# Fitting a nanobody to a MoaD/ThiS family protein

How does a binder grip a surface that mixes oily and charged groups? This site, on a MoaD/ThiS family protein from Syntrophotalea acetylenivorans, sets aromatic rings beside arginines, an aspartate and loop backbone. Covering the rings releases water, but covering a polar group is costly unless it gains a new partner.

Target sequence: MHNTPNTEVRMFGSLHTIRRKRGLDPRVEMYVLPEGISGYALAHELDLPADKIDRVFINNTACSLDELIRPGDKVAFLSPWRPI

Starting nanobody: QVQLVESGGGSVQAGGSLRLSCAASGSTSSIKSMGWFRQAPGKEREGVAALVVEFGAPYYADSVKGRFTVSLDNAKNTVYLQMNSLKPEDTALYYCAAERTELGVSQDPSAYDYWGQGTQVTVSA

This is the structural model for those sequences.
Amino acid sequence: MHNTPNTEVRMFGSLHTIRRKRGLDPRVEMYVLPEGISGYALAHELDLPADKIDRVFINNTACSLDELIRPGDKVAFLSPWRPI
Amino acid sequence: QVQLVESGGGSVQAGGSLRLSCAASGSTSSIKSMGWFRQAPGKEREGVAALVVEFGAPYYADSVKGRFTVSLDNAKNTVYLQMNSLKPEDTALYYCAAERTELGVSQDPSAYDYWGQGTQVTVSA
Repeated sequence: MHNTPNTEVRMFGSLHTIRRKRGLDPRVEMYVLPEGISGYALAHELDLPADKIDRVFINNTACSLDELIRPGDKVAFLSPWRPI
Repeated sequence: QVQLVESGGGSVQAGGSLRLSCAASGSTSSIKSMGWFRQAPGKEREGVAALVVEFGAPYYADSVKGRFTVSLDNAKNTVYLQMNSLKPEDTALYYCAAERTELGVSQDPSAYDYWGQGTQVTVSA
């Protein structure tokens, strides 16, 4: 059985650019187990560079990367605001 | 089509405060981010602050961090820039800008689709 995606993840700024340069969608639907996954672990699973993550938003609320993401959550990773 | 109108500029002595407003009208639901840029005579236009509209997520240039605050009033489609502890170096023409893509966290002016006419801020020593 395929695991049905239950969590929306979007990437902004340089993270968006990185995803597109890799030929990947900067908006992805993922399956998250009921126990949840930390923002840090999710970013690692998506192979996002840690120094390009400024903030994570879980259901429109700013959270630390230690916060758990659970099934049904809407997640946004935001890059630092930089000149390049 | 989106129109941006800045207001709130003026003259103030160093250490003073000003609050800029940028009212957006037209097809505003398409806007993903809004930002403030400034340009002093003889200098290049530089990013000051930006906000990701969906989350109200603010960004600041290092030179203004801790002194300026960007905020959004969704009901009025208006972005504000509260400028505190103003310095003579903050003297510039301040522009509001908006873009429709998720890449709006860039400081690059070419990333922005819509621009206001600017409002002058002058800080005297």

All structures and binding effects here come from computation, not from laboratory measurement. Numbering runs sequentially along each chain, without an antibody scheme, and residues belong to the nanobody unless marked as the target's. Each mutant is compared with the baseline, the best design so far.

## E54L+A57G+P58G+Y112A

In the CDR2 loop, E54 forms a salt bridge with target R10, A57 touches target F57, and P58's backbone hydrogen-bonds to target R55. Y112 grazes target W81. The mutant is predicted to diminish binding and has no reliable pose. Losing the charge pair and loosening the loop with glycines could both contribute.

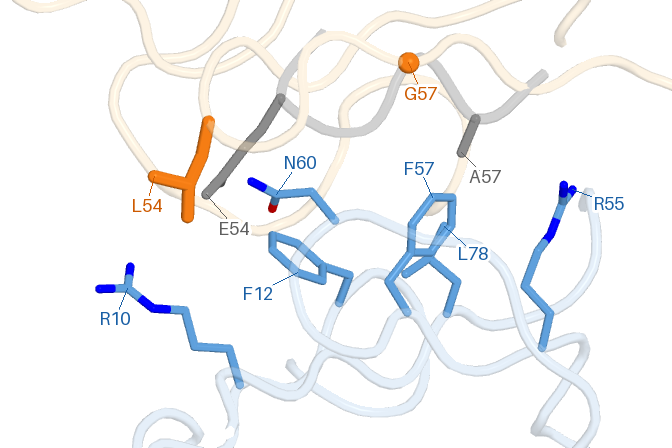
E54L and A57G near target R10, R55 and F57, with old side chains gray, new ones orange and target residues blue. Dashes in these pictures mark polar contacts in a single prediction; the text follows the consensus of the predictions, so the two can differ.

## Y59N+E102Y+D108E

Y59 lies along target residues 78–81 and hydrogen-bonds to the backbone of target S79. In CDR3, E102 pairs with target R10 and touches target F12, while D108 has no steady partner. The result is a predicted loss. The complex cannot be placed with confidence, though asparagine plausibly covers too little of the tyrosine's surface.

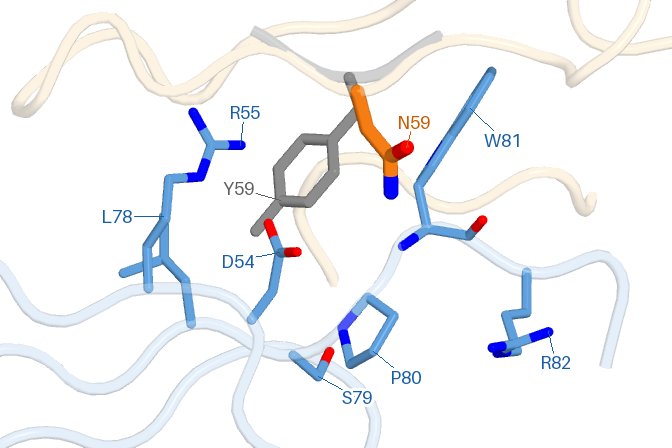
Y59N, overlaid on the baseline pose, beside target L78, S79, P80 and W81.

## V52Y+A57S+Y59W+S106F

V52 touches target F12, A57 meets target F57, and Y59 follows the target's 78–81 stretch. S106's backbone hydrogen-bonds to target W81. Together the edits are predicted to diminish binding. Crowding by the larger rings is possible, but there is no dependable pose to check.

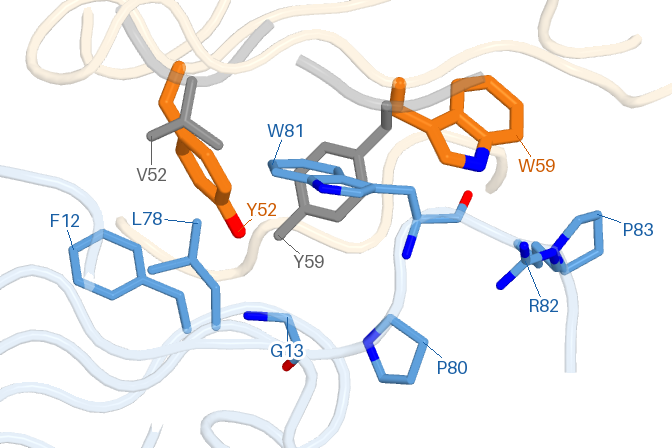
Y59W and V52Y near target F12, L78 and W81.

## A50F+V105Y+D108S

A50 rests against target W81, V105 touches target G13 and bonds to target W81 through its backbone, and D108 is unengaged. Predicted binding is essentially unchanged, so the baseline stays. F50 still meets target W81, Y105 adds contact with target F12 and hydrogen bonds to target S79, and S108 brushes target I84. Extra contacts need not mean a better design.

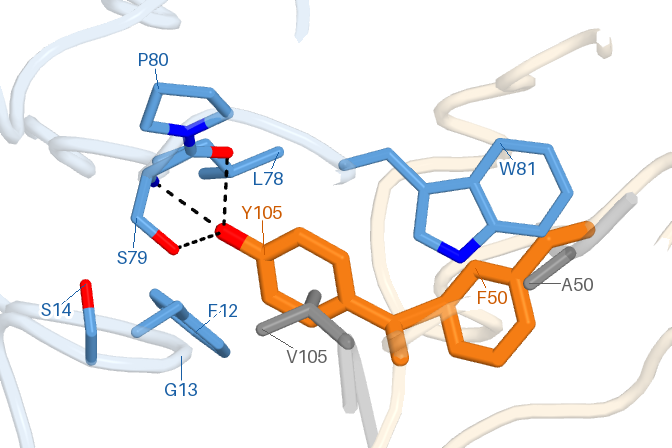
V105Y and A50F near target F12, S79 and W81.

## A57Y+V105I

A57 offers only a methyl group to target F57, and V105 sits by target G13 and W81. The pair brings a large predicted gain and becomes the baseline.

Y57 spreads over target R55, F57 and L78 and hydrogen-bonds to target D54. I105 reaches target F12, although the backbone bonds from positions 58 and 105 disappear. Tyrosine likely suits this mixed patch because its ring covers nonpolar surface while its hydroxyl satisfies a carboxylate. The two edits' shares cannot be separated.

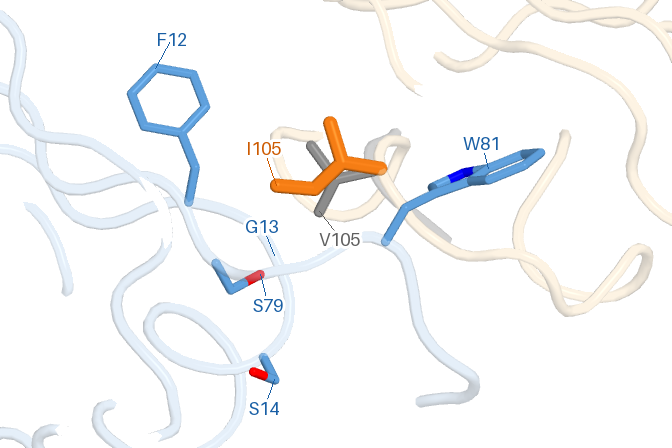
V105I beside target F12, G13 and W81.

## Y59W+I105M+S106N+A111W

Y59 bonds to target S79, I105 touches target F12 and G13, and S106 bonds to target W81. A111 skims target I84. A large predicted loss follows. W59 and N106 lose those hydrogen bonds, M105 keeps only target F12, and W111 finds no partner. E102 also leaves target R10, suggesting that the edits displace CDR3.

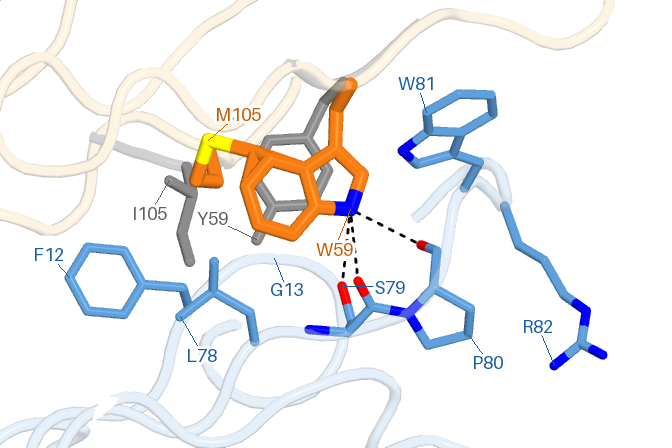
Y59W and I105M near target F12, S79 and W81, with the old binder overlaid on the new pose.

## F55Y+Y59R+G104K+S106D

F55 nestles among target F12, F57, N60, A76 and L78. Y59 and S106 bond to target S79 and W81 respectively, and G104 has no steady contact. This set is predicted to diminish binding sharply.

Y55 loses target L78, K104 hardly engages, and D106 loses its backbone bond. R59 gains a salt bridge with target D54, but Y57's bond to that aspartate vanishes, as does E102's salt bridge. The new charge pair may simply displace an existing partner.

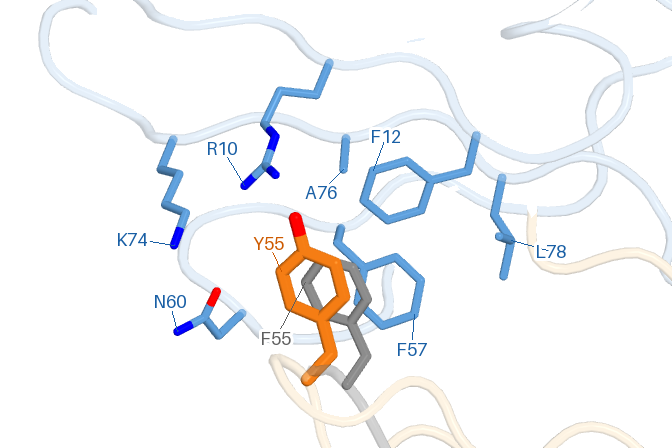
F55Y among target F12, F57, N60, A76 and L78.

## M34F+L103R+Q107R

M34, in CDR1, makes no steady target contact. L103 leans on target H16 and T17, and Q107 on target W81 and R82. The mutant is predicted to boost binding greatly, and all three edits carry forward.

R103 touches target G13 and H16 and takes over from E102 a backbone-to-backbone bond with target G13. R107 extends to target P83, while F34 stays out of contact. E102 gives up its salt bridge, which thus appears dispensable. Neither arginine forms one, so their long side chains may help by settling CDR3 against the surface.

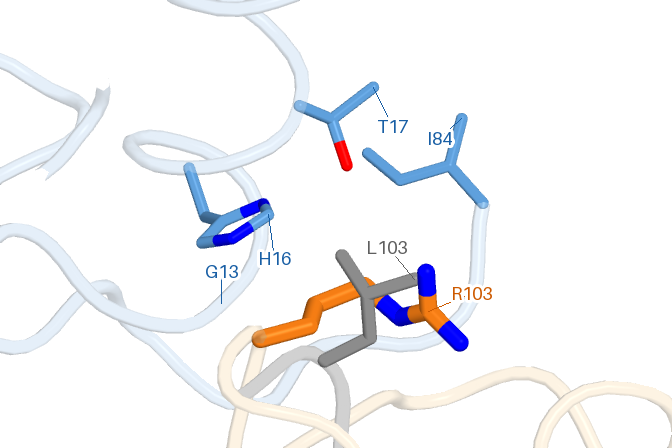
L103R beside target G13, H16 and T17.

## Y57A+E102D+R103L+I105V

Y57 bonds to target D54 and R103 to target G13. E102 now only grazes target H16, and I105 touches target W81. The predicted loss is large. A57 retains only target F57 and L103 only target H16, while V105 still meets target W81 and D102 hardly engages. The missing bonds and coverage at 57 and 103 are the likeliest causes.

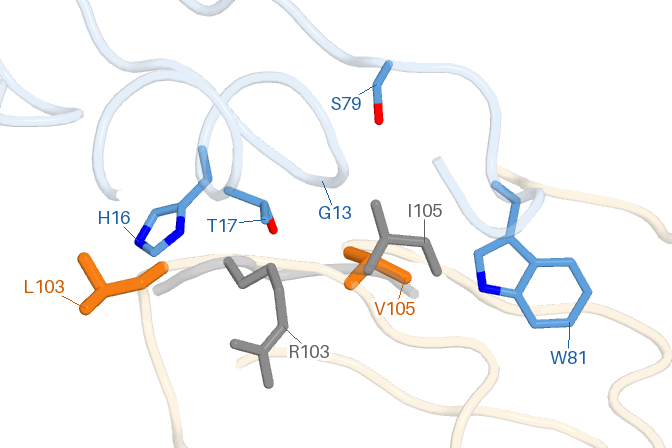
R103L and I105V near target G13, H16 and W81.

## Y57A+R103L+I105V+R107Q

These edits restore starting residues where Y57, R103 and I105 meet target D54, G13 and W81 respectively, and where R107 spans target residues 81–83. They are predicted to diminish binding greatly. Q107 covers the same stretch, but the bonds from 57 and 103 go and V105 makes only glancing contact. F34, the sole remaining change from the start, apparently cannot sustain the gains alone.

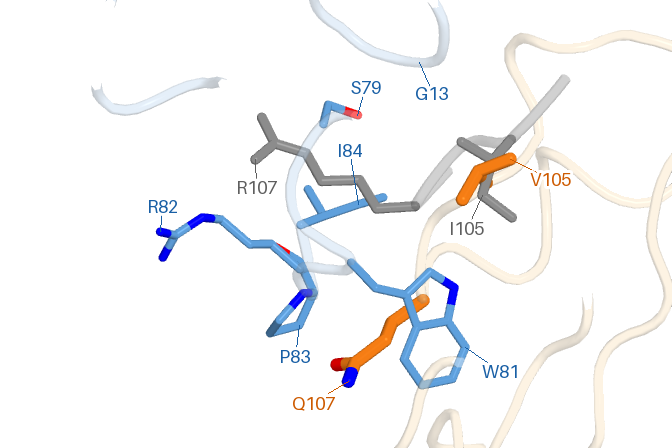
R107Q and I105V near target W81, R82 and P83.

## E102D+R103L

E102 brushes target H16, while R103 touches it and bonds to target G13. Changing just these neighbors gives a large predicted loss. D102 remains peripheral, and L103 keeps target H16 but loses target G13. This points toward R103, whose side chain may position the backbone for that bond.

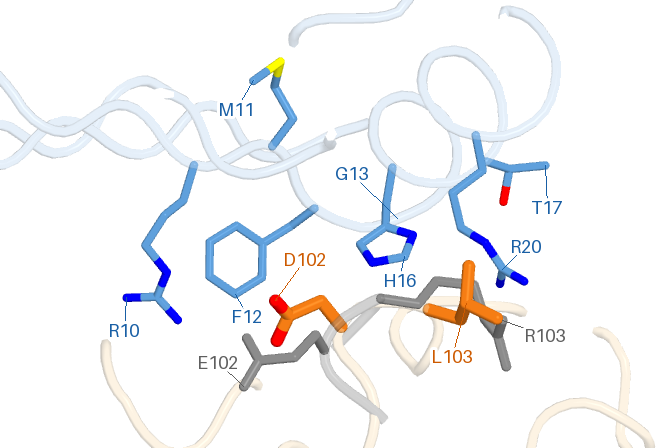
R103L and E102D near target R10, G13 and H16.

## E54M+F55L+Y59D+R103K

E54 pairs with target R10, F55 fills the patch around target F12 and F57, and Y59 and R103 bond to target S79 and G13. The prediction is a large loss, with no trustworthy pose. Lysine preserves the charge at 103, but the disruption of CDR2 prevents judging it separately.

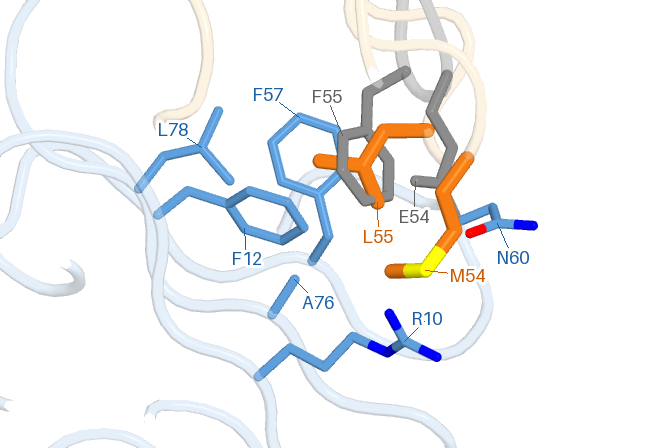
F55L and E54M near target R10, F12 and F57.

## Y57A+E102D+R103L+R107Q

Y57 and R103 bond to target D54 and G13, E102 skims target H16, and R107 lies along target residues 81–83. The combination is predicted to diminish binding markedly. D102 gains salt bridges with target R10 and R27, and Q107 bonds to the backbone of target W81. These seem poor compensation for the bonds lost at 57, 103 and 106.

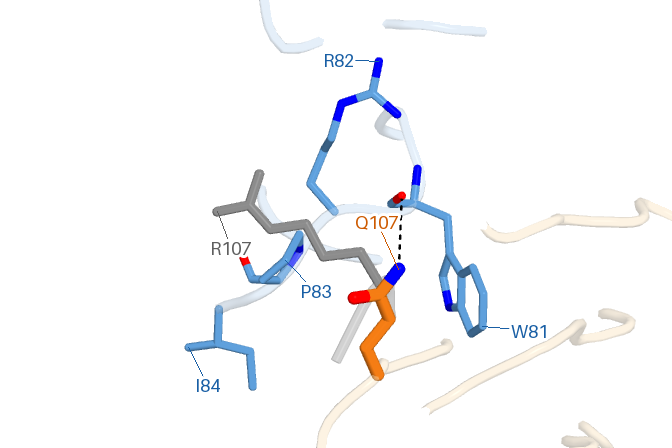
R107Q beside target W81, R82 and P83.

## A50L+Y59F+R103L+I105S

A50 and I105 touch target W81, while Y59 and R103 bond to target S79 and G13. A large predicted loss results. L50 keeps its contact, S105 bonds to target W81 through its backbone, and E102 regains target R10. However, F59 lacks the hydroxyl to bond with target S79 and L103 again loses target G13, either of which could outweigh those additions.

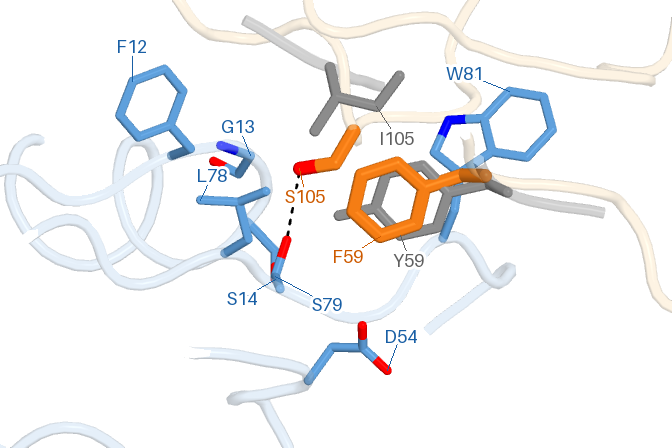
Y59F and I105S near target G13, S79 and W81.

## R103V+I105Q+R107L

R103 holds target G13 and H16, I105 touches target W81, and R107 spans target residues 81–83. Replacing them is predicted to diminish binding substantially. V103 keeps the backbone bond to target G13, so that bond neither requires arginine nor suffices. Q105 bonds to target S79, but L107 retains only target R82 and S106 loses its bond. A looser hold on the target's W81 loop may be responsible.

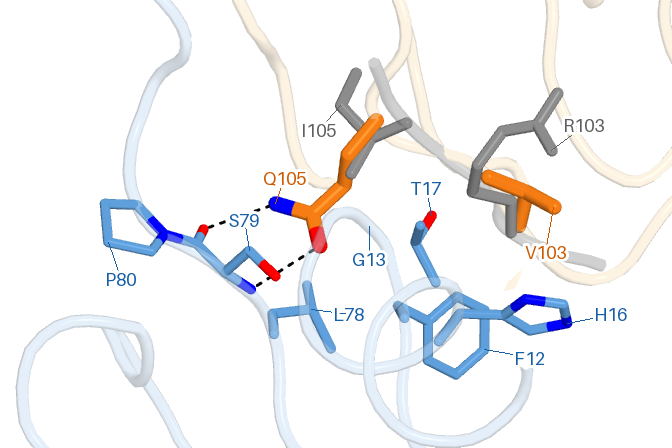
R103V and I105Q near target G13, H16 and S79.

## P58T+E99I+R100Q+E102D

P58, E99 and R100 have no steady target contacts, and E102 only grazes target H16. The mutant yields a predicted gain and becomes the baseline.

The new residues remain at most marginal to the interface, but I105 shifts from target W81 to target F12, G13 and L78. The effect may come through loop shape, since direct contacts do not explain it. D102's presence here also strengthens the case that R103L drove the loss in E102D+R103L.

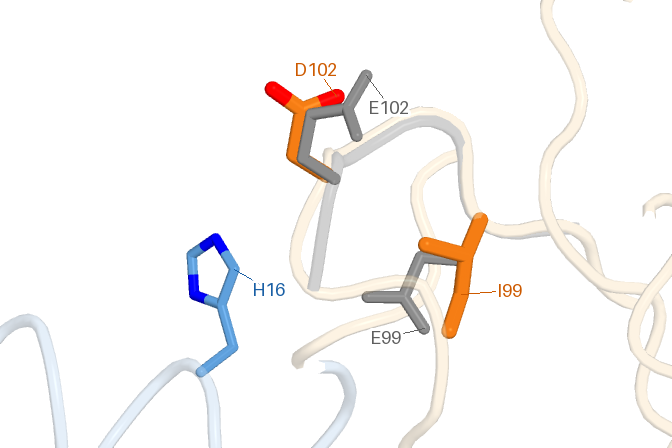
E102D and E99I, shown with target H16.

## A50Q+E54R+F55H+Y57I

A50 touches target W81, E54 pairs with target R10, and F55 and Y57 both cover target F57 and L78. The outcome is a large predicted loss, and the pose is uncertain. Arginine at 54 would face a like charge, and isoleucine cannot supply Y57's bond to target D54.

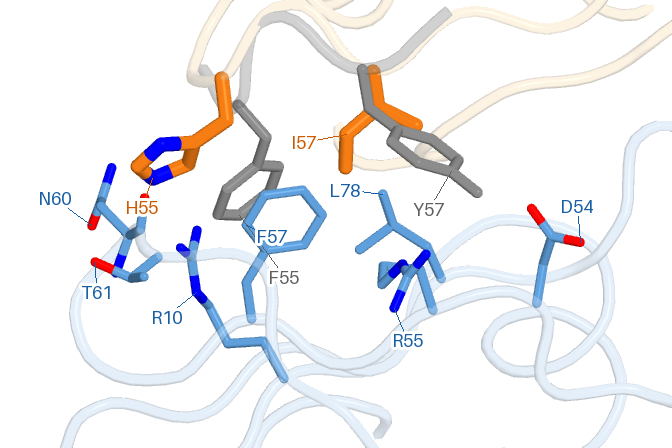
F55H and Y57I, overlaid on the baseline pose, near target D54, F57 and L78.

## F55K+Y57A+R103I

F55 and Y57 share the patch around target F57, and R103 meets target G13 and H16. This mutant is predicted to diminish binding steeply, leaving no credible pose. Placing a charge against nonpolar surface while removing both rings is probably costly.

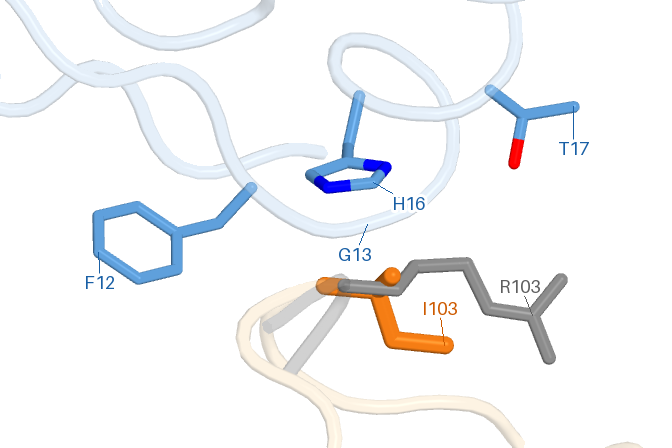
R103I, overlaid on the baseline pose, near target G13 and H16.

## E54Q+F55Q+Y112L

E54 pairs with target R10, F55 contacts target F12, F57, A76 and L78, and Y112 skims target W81. The predicted loss is large, and no pose can be trusted. Glutamine likely supplies neither the charge needed at 54 nor the flat, oily face needed at 55.

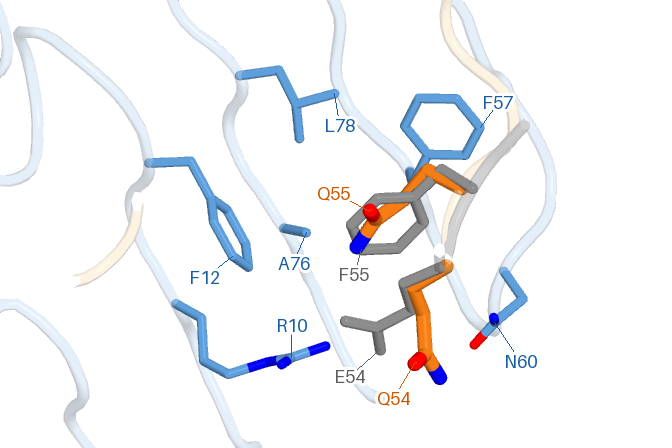
F55Q and E54Q, overlaid on the baseline pose, near target R10, F12 and F57.

## What this target wants from a binder

The best design carries M34F+A57Y+P58T+E99I+R100Q+E102D+L103R+V105I+Q107R. It has a confidently modelled interface and a large predicted gain over the start.

Final nanobody: QVQLVESGGGSVQAGGSLRLSCAASGSTSSIKSFGWFRQAPGKEREGVAALVVEFGYTYYADSVKGRFTVSLDNAKNTVYLQMNSLKPEDTALYYCAAIQTDRGISRDPSAYDYWGQGTQVTVSA

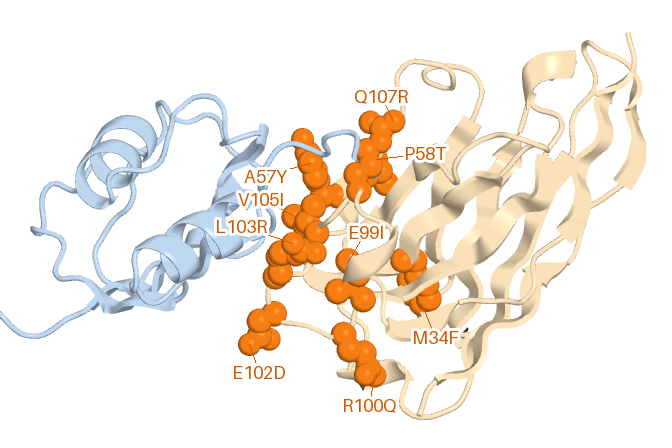
The final complex, with the target pale blue, the binder pale orange and side chains that differ from the start as orange spheres.

In CDR2, the predictions favor an acid at 54 facing target R10 and phenylalanine at 55 against target F12, F57, A76 and L78. They favor tyrosines at 57 and 59, whose rings cover surface while their hydroxyls can reach target D54 and the backbone of target S79.

In CDR3, they favor arginine at 103 against target G13 and H16, isoleucine at 105 near target F12 and L78, and serine at 106, bonding through its backbone to target W81. Arginine at 107 lies along target residues 81–83 and, in the final model, also bonds to the backbone of target W81.

The predictions argue against removing the charge at 54, shrinking 57, replacing F55, Y59 or R103, and trading these contacts for new salt bridges. Because every mutant combines edits, each preference is an inference, best supported at 57 and 103.